# Fitting a nanobody to a helix-turn-helix protein

How can a binder cover exposed leucines while accommodating the charged and polar groups beside them? That is the problem posed by this mostly helical site on a helix-turn-helix domain-containing protein from Sphingomonadales. Every structure and outcome here is computed, not measured.

Target: MAQTATNQGLKEMQRKTLKVKEVAQALGISRTTIYKLISQGELQRIKLGASTLIAAESVDALLQRHAV

Starting nanobody: EVQLVESGGGLVQPGGSLRLSCAASGRTFSLLVMAWFRQAPGQEREFVAGILLGIGRLLYADSVRGRFTNSRDNSKNTLYLQMNSLRAEDTAVYYCAALARIRSLRILSSRGYDYWGQGTLVTVSS

A model of the two together, with the target as the first chain:
Amino acid sequence: MAQTATNQGLKEMQRKTLKVKEVAQALGISRTTIYKLISQGELQRIKLGASTLIAAESVDALLQRHAV
Amino acid sequence: EVQLVESGGGLVQPGGSLRLSCAASGRTFSLLVMAWFRQAPGQEREFVAGILLGIGRLLYADSVRGRFTNSRDNSKNTLYLQMNSLRAEDTAVYYCAALARIRSLRILSSRGYDYWGQGTLVTVSS
């Protein structure tokens, strides 16, 4: 099941879910802003029990919408 | 600050391949995004491919998806663009760009980037 080993080749295989902290750090914005974007439907959260993750494709869509 | 140096451009026939390199130096630890843009004569710079450095998320323009692959060599602070199945419309000067601050989420626009390389010419012609 640990088929996602980290190495140079696996950096090209993209994760489907991301942690809130990771997205906040990558975009240089606060976690509060991330949750605001989720509440506005700009980012898609994925709940797994108590954990909140972000659908990686929703980050792509967010960036594409704001680019225009 | 940050300096970006592109290399790898040249003349290639349609259907051919090239690999571009962008070597980054200076205060590279502060960068959030690195990207490739291209500019054909008479056109504005257009986004080609990019990477969100903190999470390794790869982004591609629809026109190059499936043909171009972005990758990064962490040990060399170098961003690569592997270009396959090249077409005449890919002819352009290719620029490496980077930003350390996202002031707006417009990272697919050239206007959001702080640092630029000198460009490397790619010509796809028979």
């Amino acid at each position: 099941m640990a088929q996602t080993a980290t190495n140079q080749g696996l950096k090209e295989m993209q994760r489907k879910t991301l942690k809130v902290k990771e997205v906040a750090q990558a975009l240089g914005i606060s976690r509060t802003t991330i949750y605001k974007l989720i509440s506005q439907g700009e980012l898609q959260r994925i709940k797994l029990g108590a954990s909140t993750l972000i659908a990686a494709e929703s980050v792509d869509a967010l960036l594409q919408r704001h680019a225009v | 600050e940050v300096q970006l140096v592109e290399s790898g451009g040249g003349l290639v026939q349609p259907g051919g391949s090239l690999r571009l390199s962008c070597a980054a130096s200076g205060r590279t630890f502060s960068l959030l995004v690195m990207a490739w843009f291209r500019q054909a004569p008479g056109q504005e710079r257009e986004f080609v491919a990019g990477i969100l450095l903190g999470i390794g998320r790869l982004l591609y323009a629809d026109s190059v998806r499936g043909r171009f692959t972005n990758s990064r060599d962490n040990s060399k602070n170098t961003l690569y663009l592997q270009m396959n199945s090249l077409r005449a419309e890919d002819t352009a000067v290719y620029y490496c760009a980077a930003l350390a601050r996202i002031r707006s989420l417009r990272i697919l626009s050239s206007r959001g980037y702080d640092y630029w390389g000198q460009g490397t010419l790619v010509t796809v012609s028979s």

Numbering is sequential along each chain, rather than by antibody convention. All changes are in the nanobody, and each design is built from and compared with the current lead, initially the starting sequence.

## L52I, R57L and L108P

What follows from two changes in CDR2 and a proline in CDR3?

Result: Predicted affinity decreases sharply, and no reliable pose emerges. In the lead, L52 touches target L27 and L63, and L108 touches target Q64 and A67. R57 forms a salt bridge with target D60 and hydrogen bonds to Q14 and the R15 backbone. Leucine cannot supply these bonds, but any of the changes could be responsible.

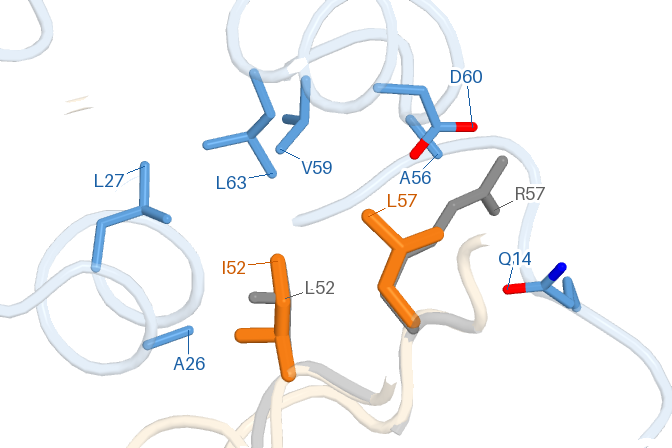
R57L and L52I are overlaid on the earlier pose, with old side chains gray, new ones orange, and target residues including L27, D60 and L63 blue. Each close-up shows one of several predicted models, with close polar atoms joined by dashes; the description keeps to bonds found in a majority of the models.

## R106K

Can lysine stand in for this CDR3 arginine?

Result: Predicted affinity is essentially unchanged, so the lead stays. The pose shifts, but both long, positive side chains rest against target H66, suggesting that either serves.

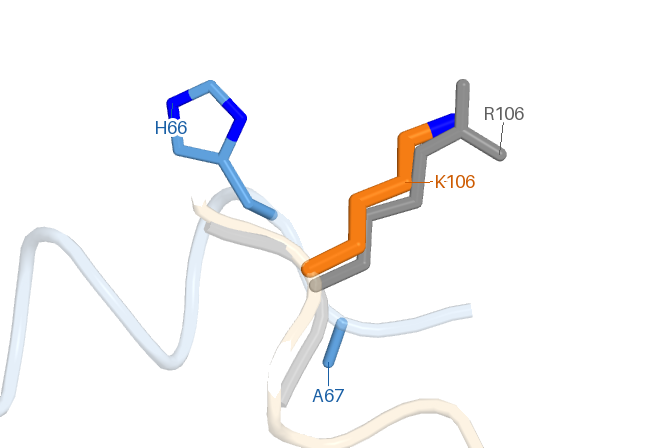
R106K is shown with target H66 and A67.

## L52F

How does an aromatic ring fare here in CDR2?

Result: The change is computed to be unfavorable. F52 keeps leucine's contacts with target L27 and L63 and adds A26, while binder R106 gains target V68. The added contacts do not explain the decline, though the shifted pose may reflect awkward bulk.

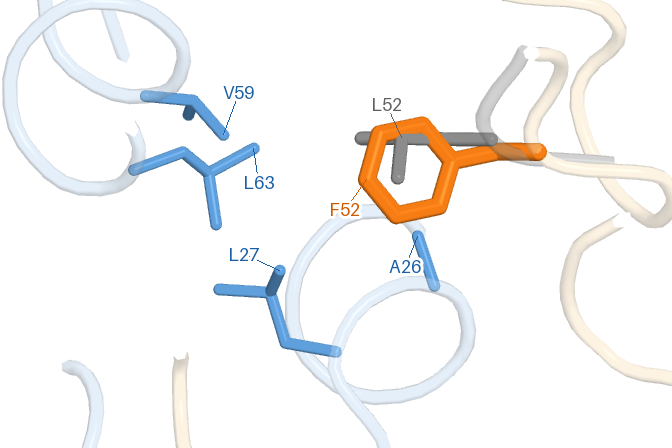
L52F is shown with target A26, L27 and L63.

## R57P, I107E and L108T

What happens with proline in CDR2 and two polar residues in CDR3?

Result: Together they are predicted to diminish binding greatly, leaving no dependable pose. Proline cannot reproduce R57's bonds, and glutamate puts a charge where I107 meets target L63. Threonine offers target Q64 and A67 less nonpolar surface. Their separate costs are unknown.

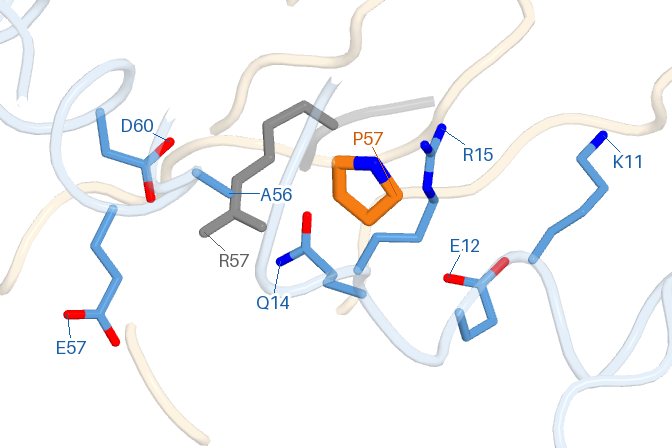
R57P is overlaid on the earlier pose near target Q14, R15 and D60.

## L32M, L58N and L105M

What comes of replacing a leucine in each CDR?

Result: The combination is computed to be neutral and is not kept. M32 settles against target A26 and L27, which leucine only grazed. N58 loses packing against target E12 and Q14 but retains the backbone hydrogen bond to Q14. M105 trades target L63 for I29, keeping L62 and H66. Gains and losses may cancel.

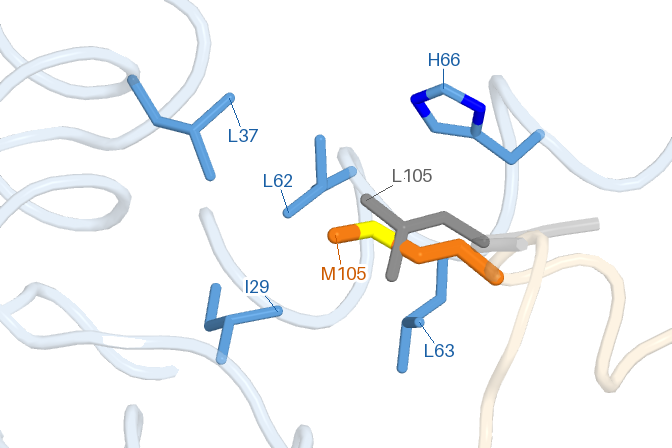
L105M is shown with target I29, L62 and H66.

## L105F

How does phenylalanine compare with this CDR3 leucine?

Result: It is predicted to boost binding, and this design becomes the current lead. In a shifted pose, F105 keeps target L62 and L63, gives up H66, and reaches I29 and L37. The broad ring probably covers this hydrophobic patch better, extending to a leucine that methionine missed.

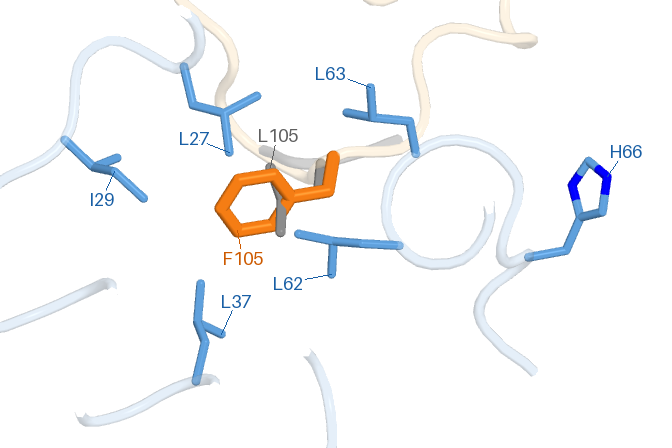
L105F is shown with target I29, L37, L62 and L63.

## R57Y

Can tyrosine take this arginine's place in CDR2?

Result: The change is computed to be strongly unfavorable. Y57 lies against target Q14, A56 and D60, but the D60 salt bridge and the hydrogen bond to the R15 backbone disappear. Packing apparently cannot replace arginine's charge and hydrogen bonding.

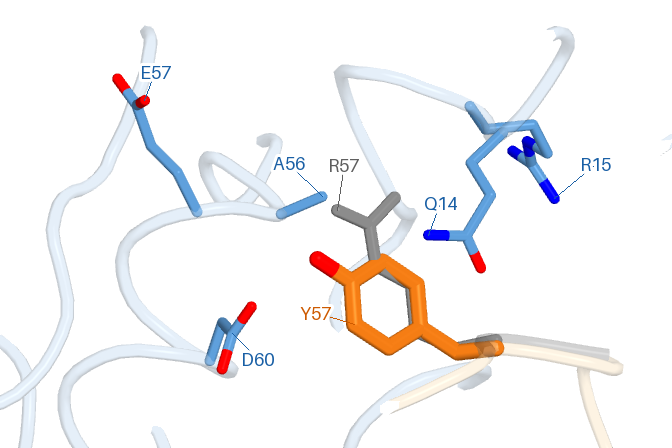
R57Y is shown with target Q14, R15, A56 and D60.

## R57W, F105R and R106H

What if aromatic and basic residues are redistributed across CDR2 and CDR3?

Result: Predicted affinity decreases steeply, with no trustworthy pose. Tryptophan cannot form a salt bridge with target D60, and R105 brings charge to the ring's hydrophobic patch. Both are plausible causes, while the effect of H106, at the position facing target H66, cannot be separated.

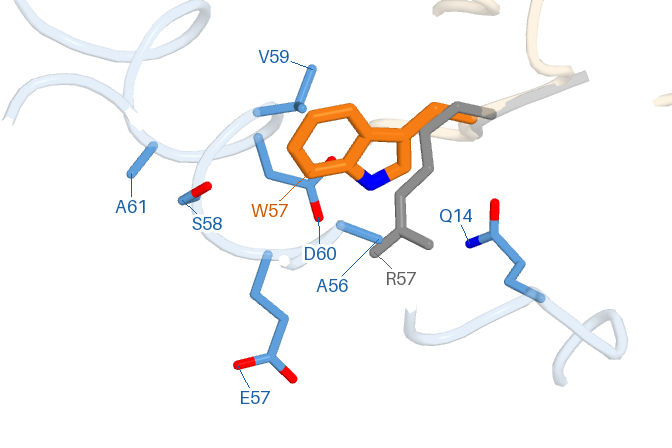
R57W is overlaid on the earlier pose near target Q14, A56 and D60.

## I55L

Does moving a side-chain branch in CDR2 matter?

Result: Predicted affinity increases, and L55 joins the current lead. It retains isoleucine's contacts with target L18, E22 and A26 and adds V23, perhaps because branching farther from the backbone fits this helix surface better. Binder L59 also gains target Q64, although binder L58 loses its backbone hydrogen bond and F105 leaves target L63.

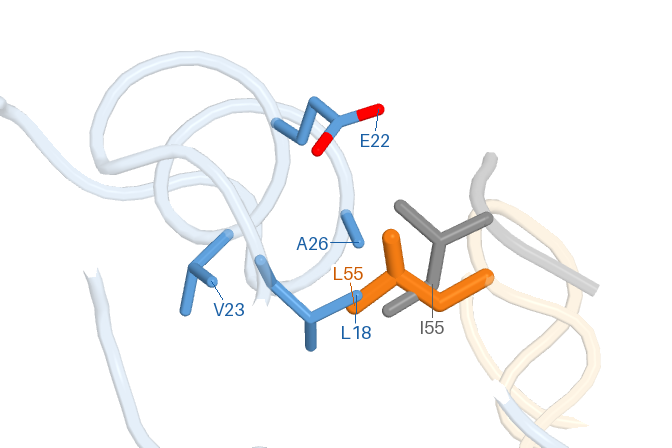
I55L is shown with target L18, E22, V23 and A26.

## L32S, L52R and F105W

How do serine in CDR1, arginine in CDR2 and tryptophan in CDR3 combine?

Result: They are predicted to diminish binding severely, and no credible pose is found. L32 only skirts the target, but R52 introduces charge where leucine meets target A26, L27 and L63. Tryptophan might also crowd the patch around target L37. No single cause is established.

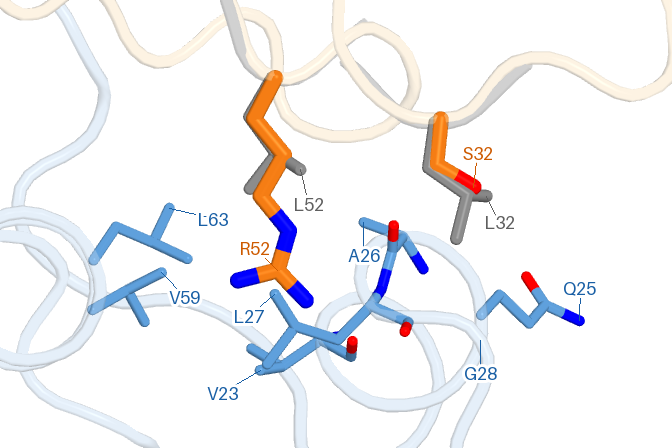
L52R and L32S are overlaid on the earlier pose near target A26, L27 and L63.

## G54K, S104N and I107V

What does lysine in CDR2 do alongside two modest CDR3 changes?

Result: The set is computed to be favorable, and all three enter the current lead. Glycine barely reaches target A26, whereas lysine's long chain lies against Q25 and A26. N104 brushes target H66, where serine had no stable contact, and V107 keeps target L63. As the pose shifts, binder L58 regains its hydrogen bond to target Q14, while binder L52 leaves target A26 and L27. The credit belongs to the set.

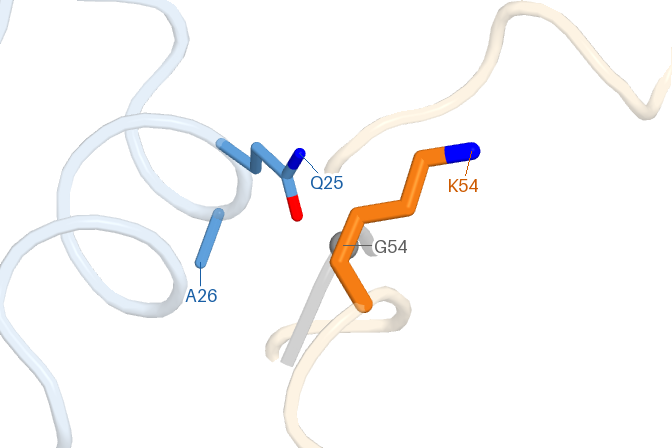
G54K is shown with target Q25 and A26.

## L32D

What does a negative charge do here in CDR1?

Result: Predicted affinity holds about level, and the lead stays. Leucine skims target Q25 through G28, and aspartate skims only A26. This position probably lies too near the edge for its charge to matter much.

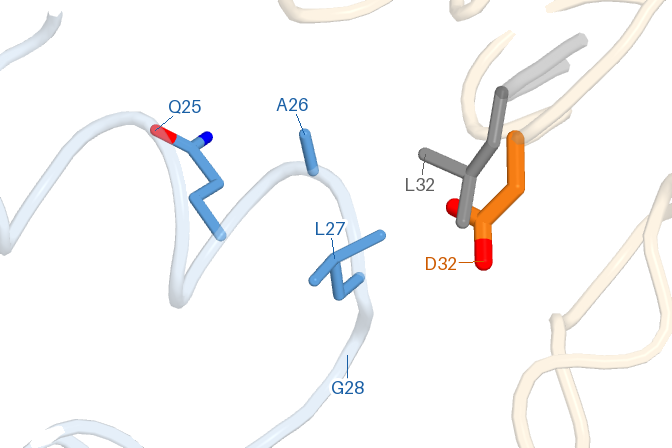
L32D is shown with target Q25, A26, L27 and G28.

## I102L

How does swapping isoleucine for leucine fare in CDR3?

Result: Predicted affinity decreases. Both residues touch target L27, so the local contact does not explain it. Elsewhere, binder L58 loses target Q14 and binder L108 loses target L63, while binder L52 and L59 gain contacts. Isoleucine's shape may support a better overall arrangement.

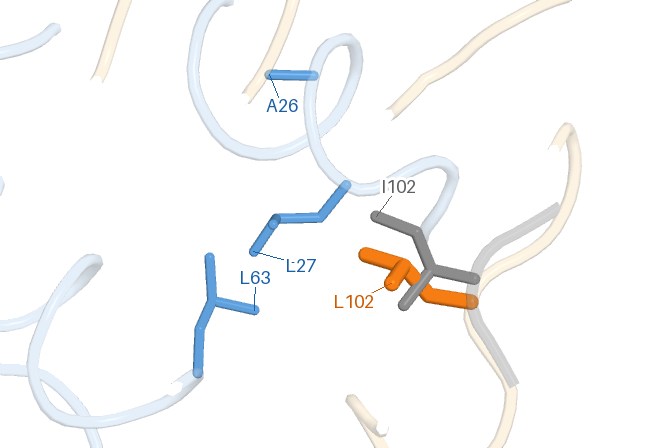
I102L is shown with target A26, L27 and L63.

## F105E

What happens when glutamate replaces this CDR3 ring?

Result: The change is predicted to diminish binding drastically. F105 by now covers target L37, L62 and H66, but E105 merely grazes V68, and binder L108 loses target L63 and A67. A carboxylate likely favors water over this hydrophobic patch.

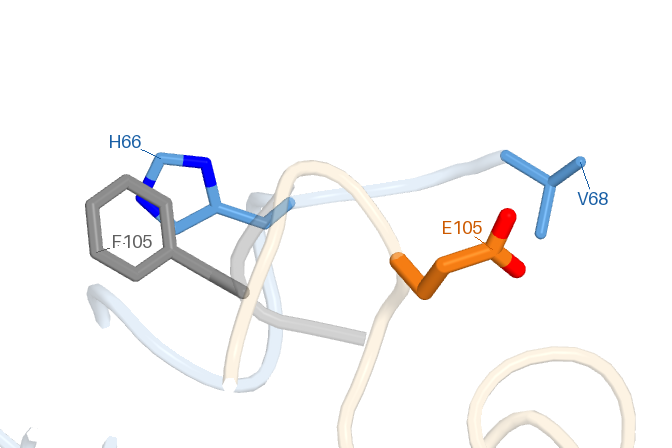
F105E is shown with target H66 and V68, the old binder overlaid on the new pose.

## L55K, R57H and L58S

How does CDR2 respond to these three substitutions?

Result: They are computed to be highly unfavorable, and the pose becomes uncertain. Lysine replaces a nonpolar contact with target L18, E22 and A26, and serine shortens the side chain against Q14. Histidine, shorter and mostly neutral, probably cannot maintain the salt bridge to target D60, though its effect is not isolated.

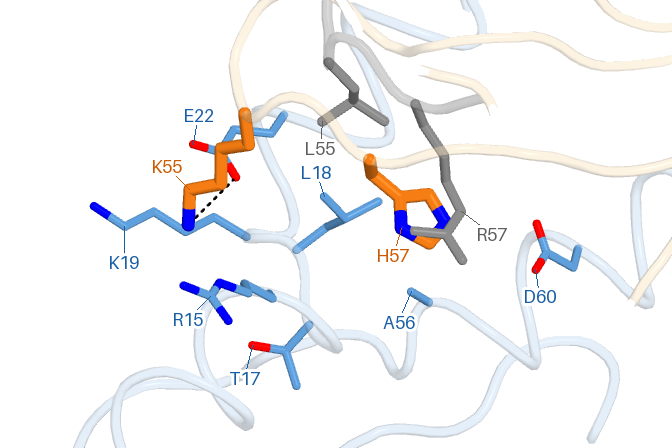
R57H and L55K are overlaid on the earlier pose near target L18, E22 and D60.

## L55N, L108F and S109D

What follows from asparagine in CDR2 with phenylalanine and aspartate in CDR3?

Result: Predicted affinity decreases greatly. In the shifted pose, N55 loses target L18 and E22 and hardly reaches A26. F108 gives up target L63, Q64 and A67, and D109 loses serine's hydrogen bond to the target V68 backbone. Polarity, bulk and charge may each contribute.

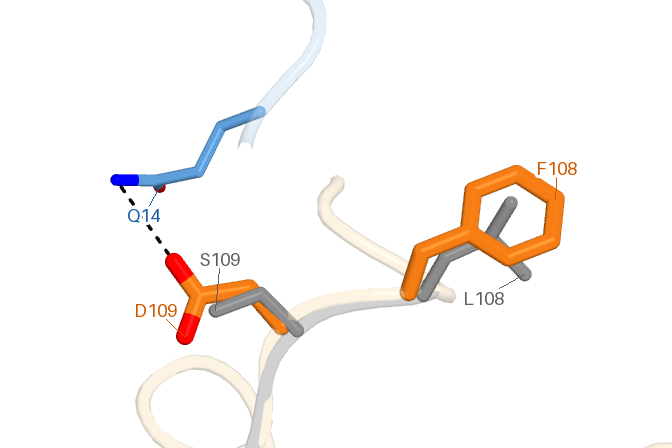
L108F and S109D are shown with target Q14, the old binder overlaid on the new pose.

## What this target wants

The best design carries G54K, I55L, S104N, L105F and I107V. It has a confidently modelled interface and much higher predicted affinity than the start.

Final nanobody: EVQLVESGGGLVQPGGSLRLSCAASGRTFSLLVMAWFRQAPGQEREFVAGILLKLGRLLYADSVRGRFTNSRDNSKNTLYLQMNSLRAEDTAVYYCAALARIRNFRVLSSRGYDYWGQGTLVTVSS

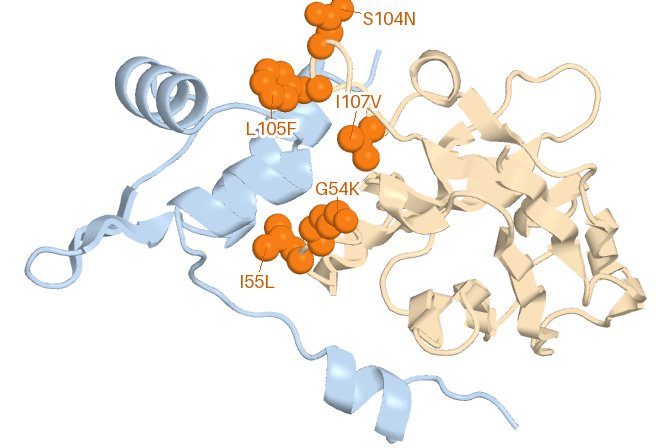
The final complex shows the target in pale blue, the binder in pale orange, and the changed side chains as orange spheres.

The predictions favor an interface carried by CDR2 and CDR3. Binder R57 supplies the polar anchor to target D60 and the R15 backbone, while binder F105 covers target L37 and L62. Around them, the favored side chains are aliphatic: L55 against target L18 and A26, I102 against target L27, and L52, V107 and L108 around target L63. Binder K54 and N104 have support only as part of a set, and positions 32 and 106 tolerate some variation.

The predictions argue against replacing R57, placing charge at 105, or substituting phenylalanine at 52 or leucine at 102. Polar residues at 55 also look risky, though they appear only alongside other changes.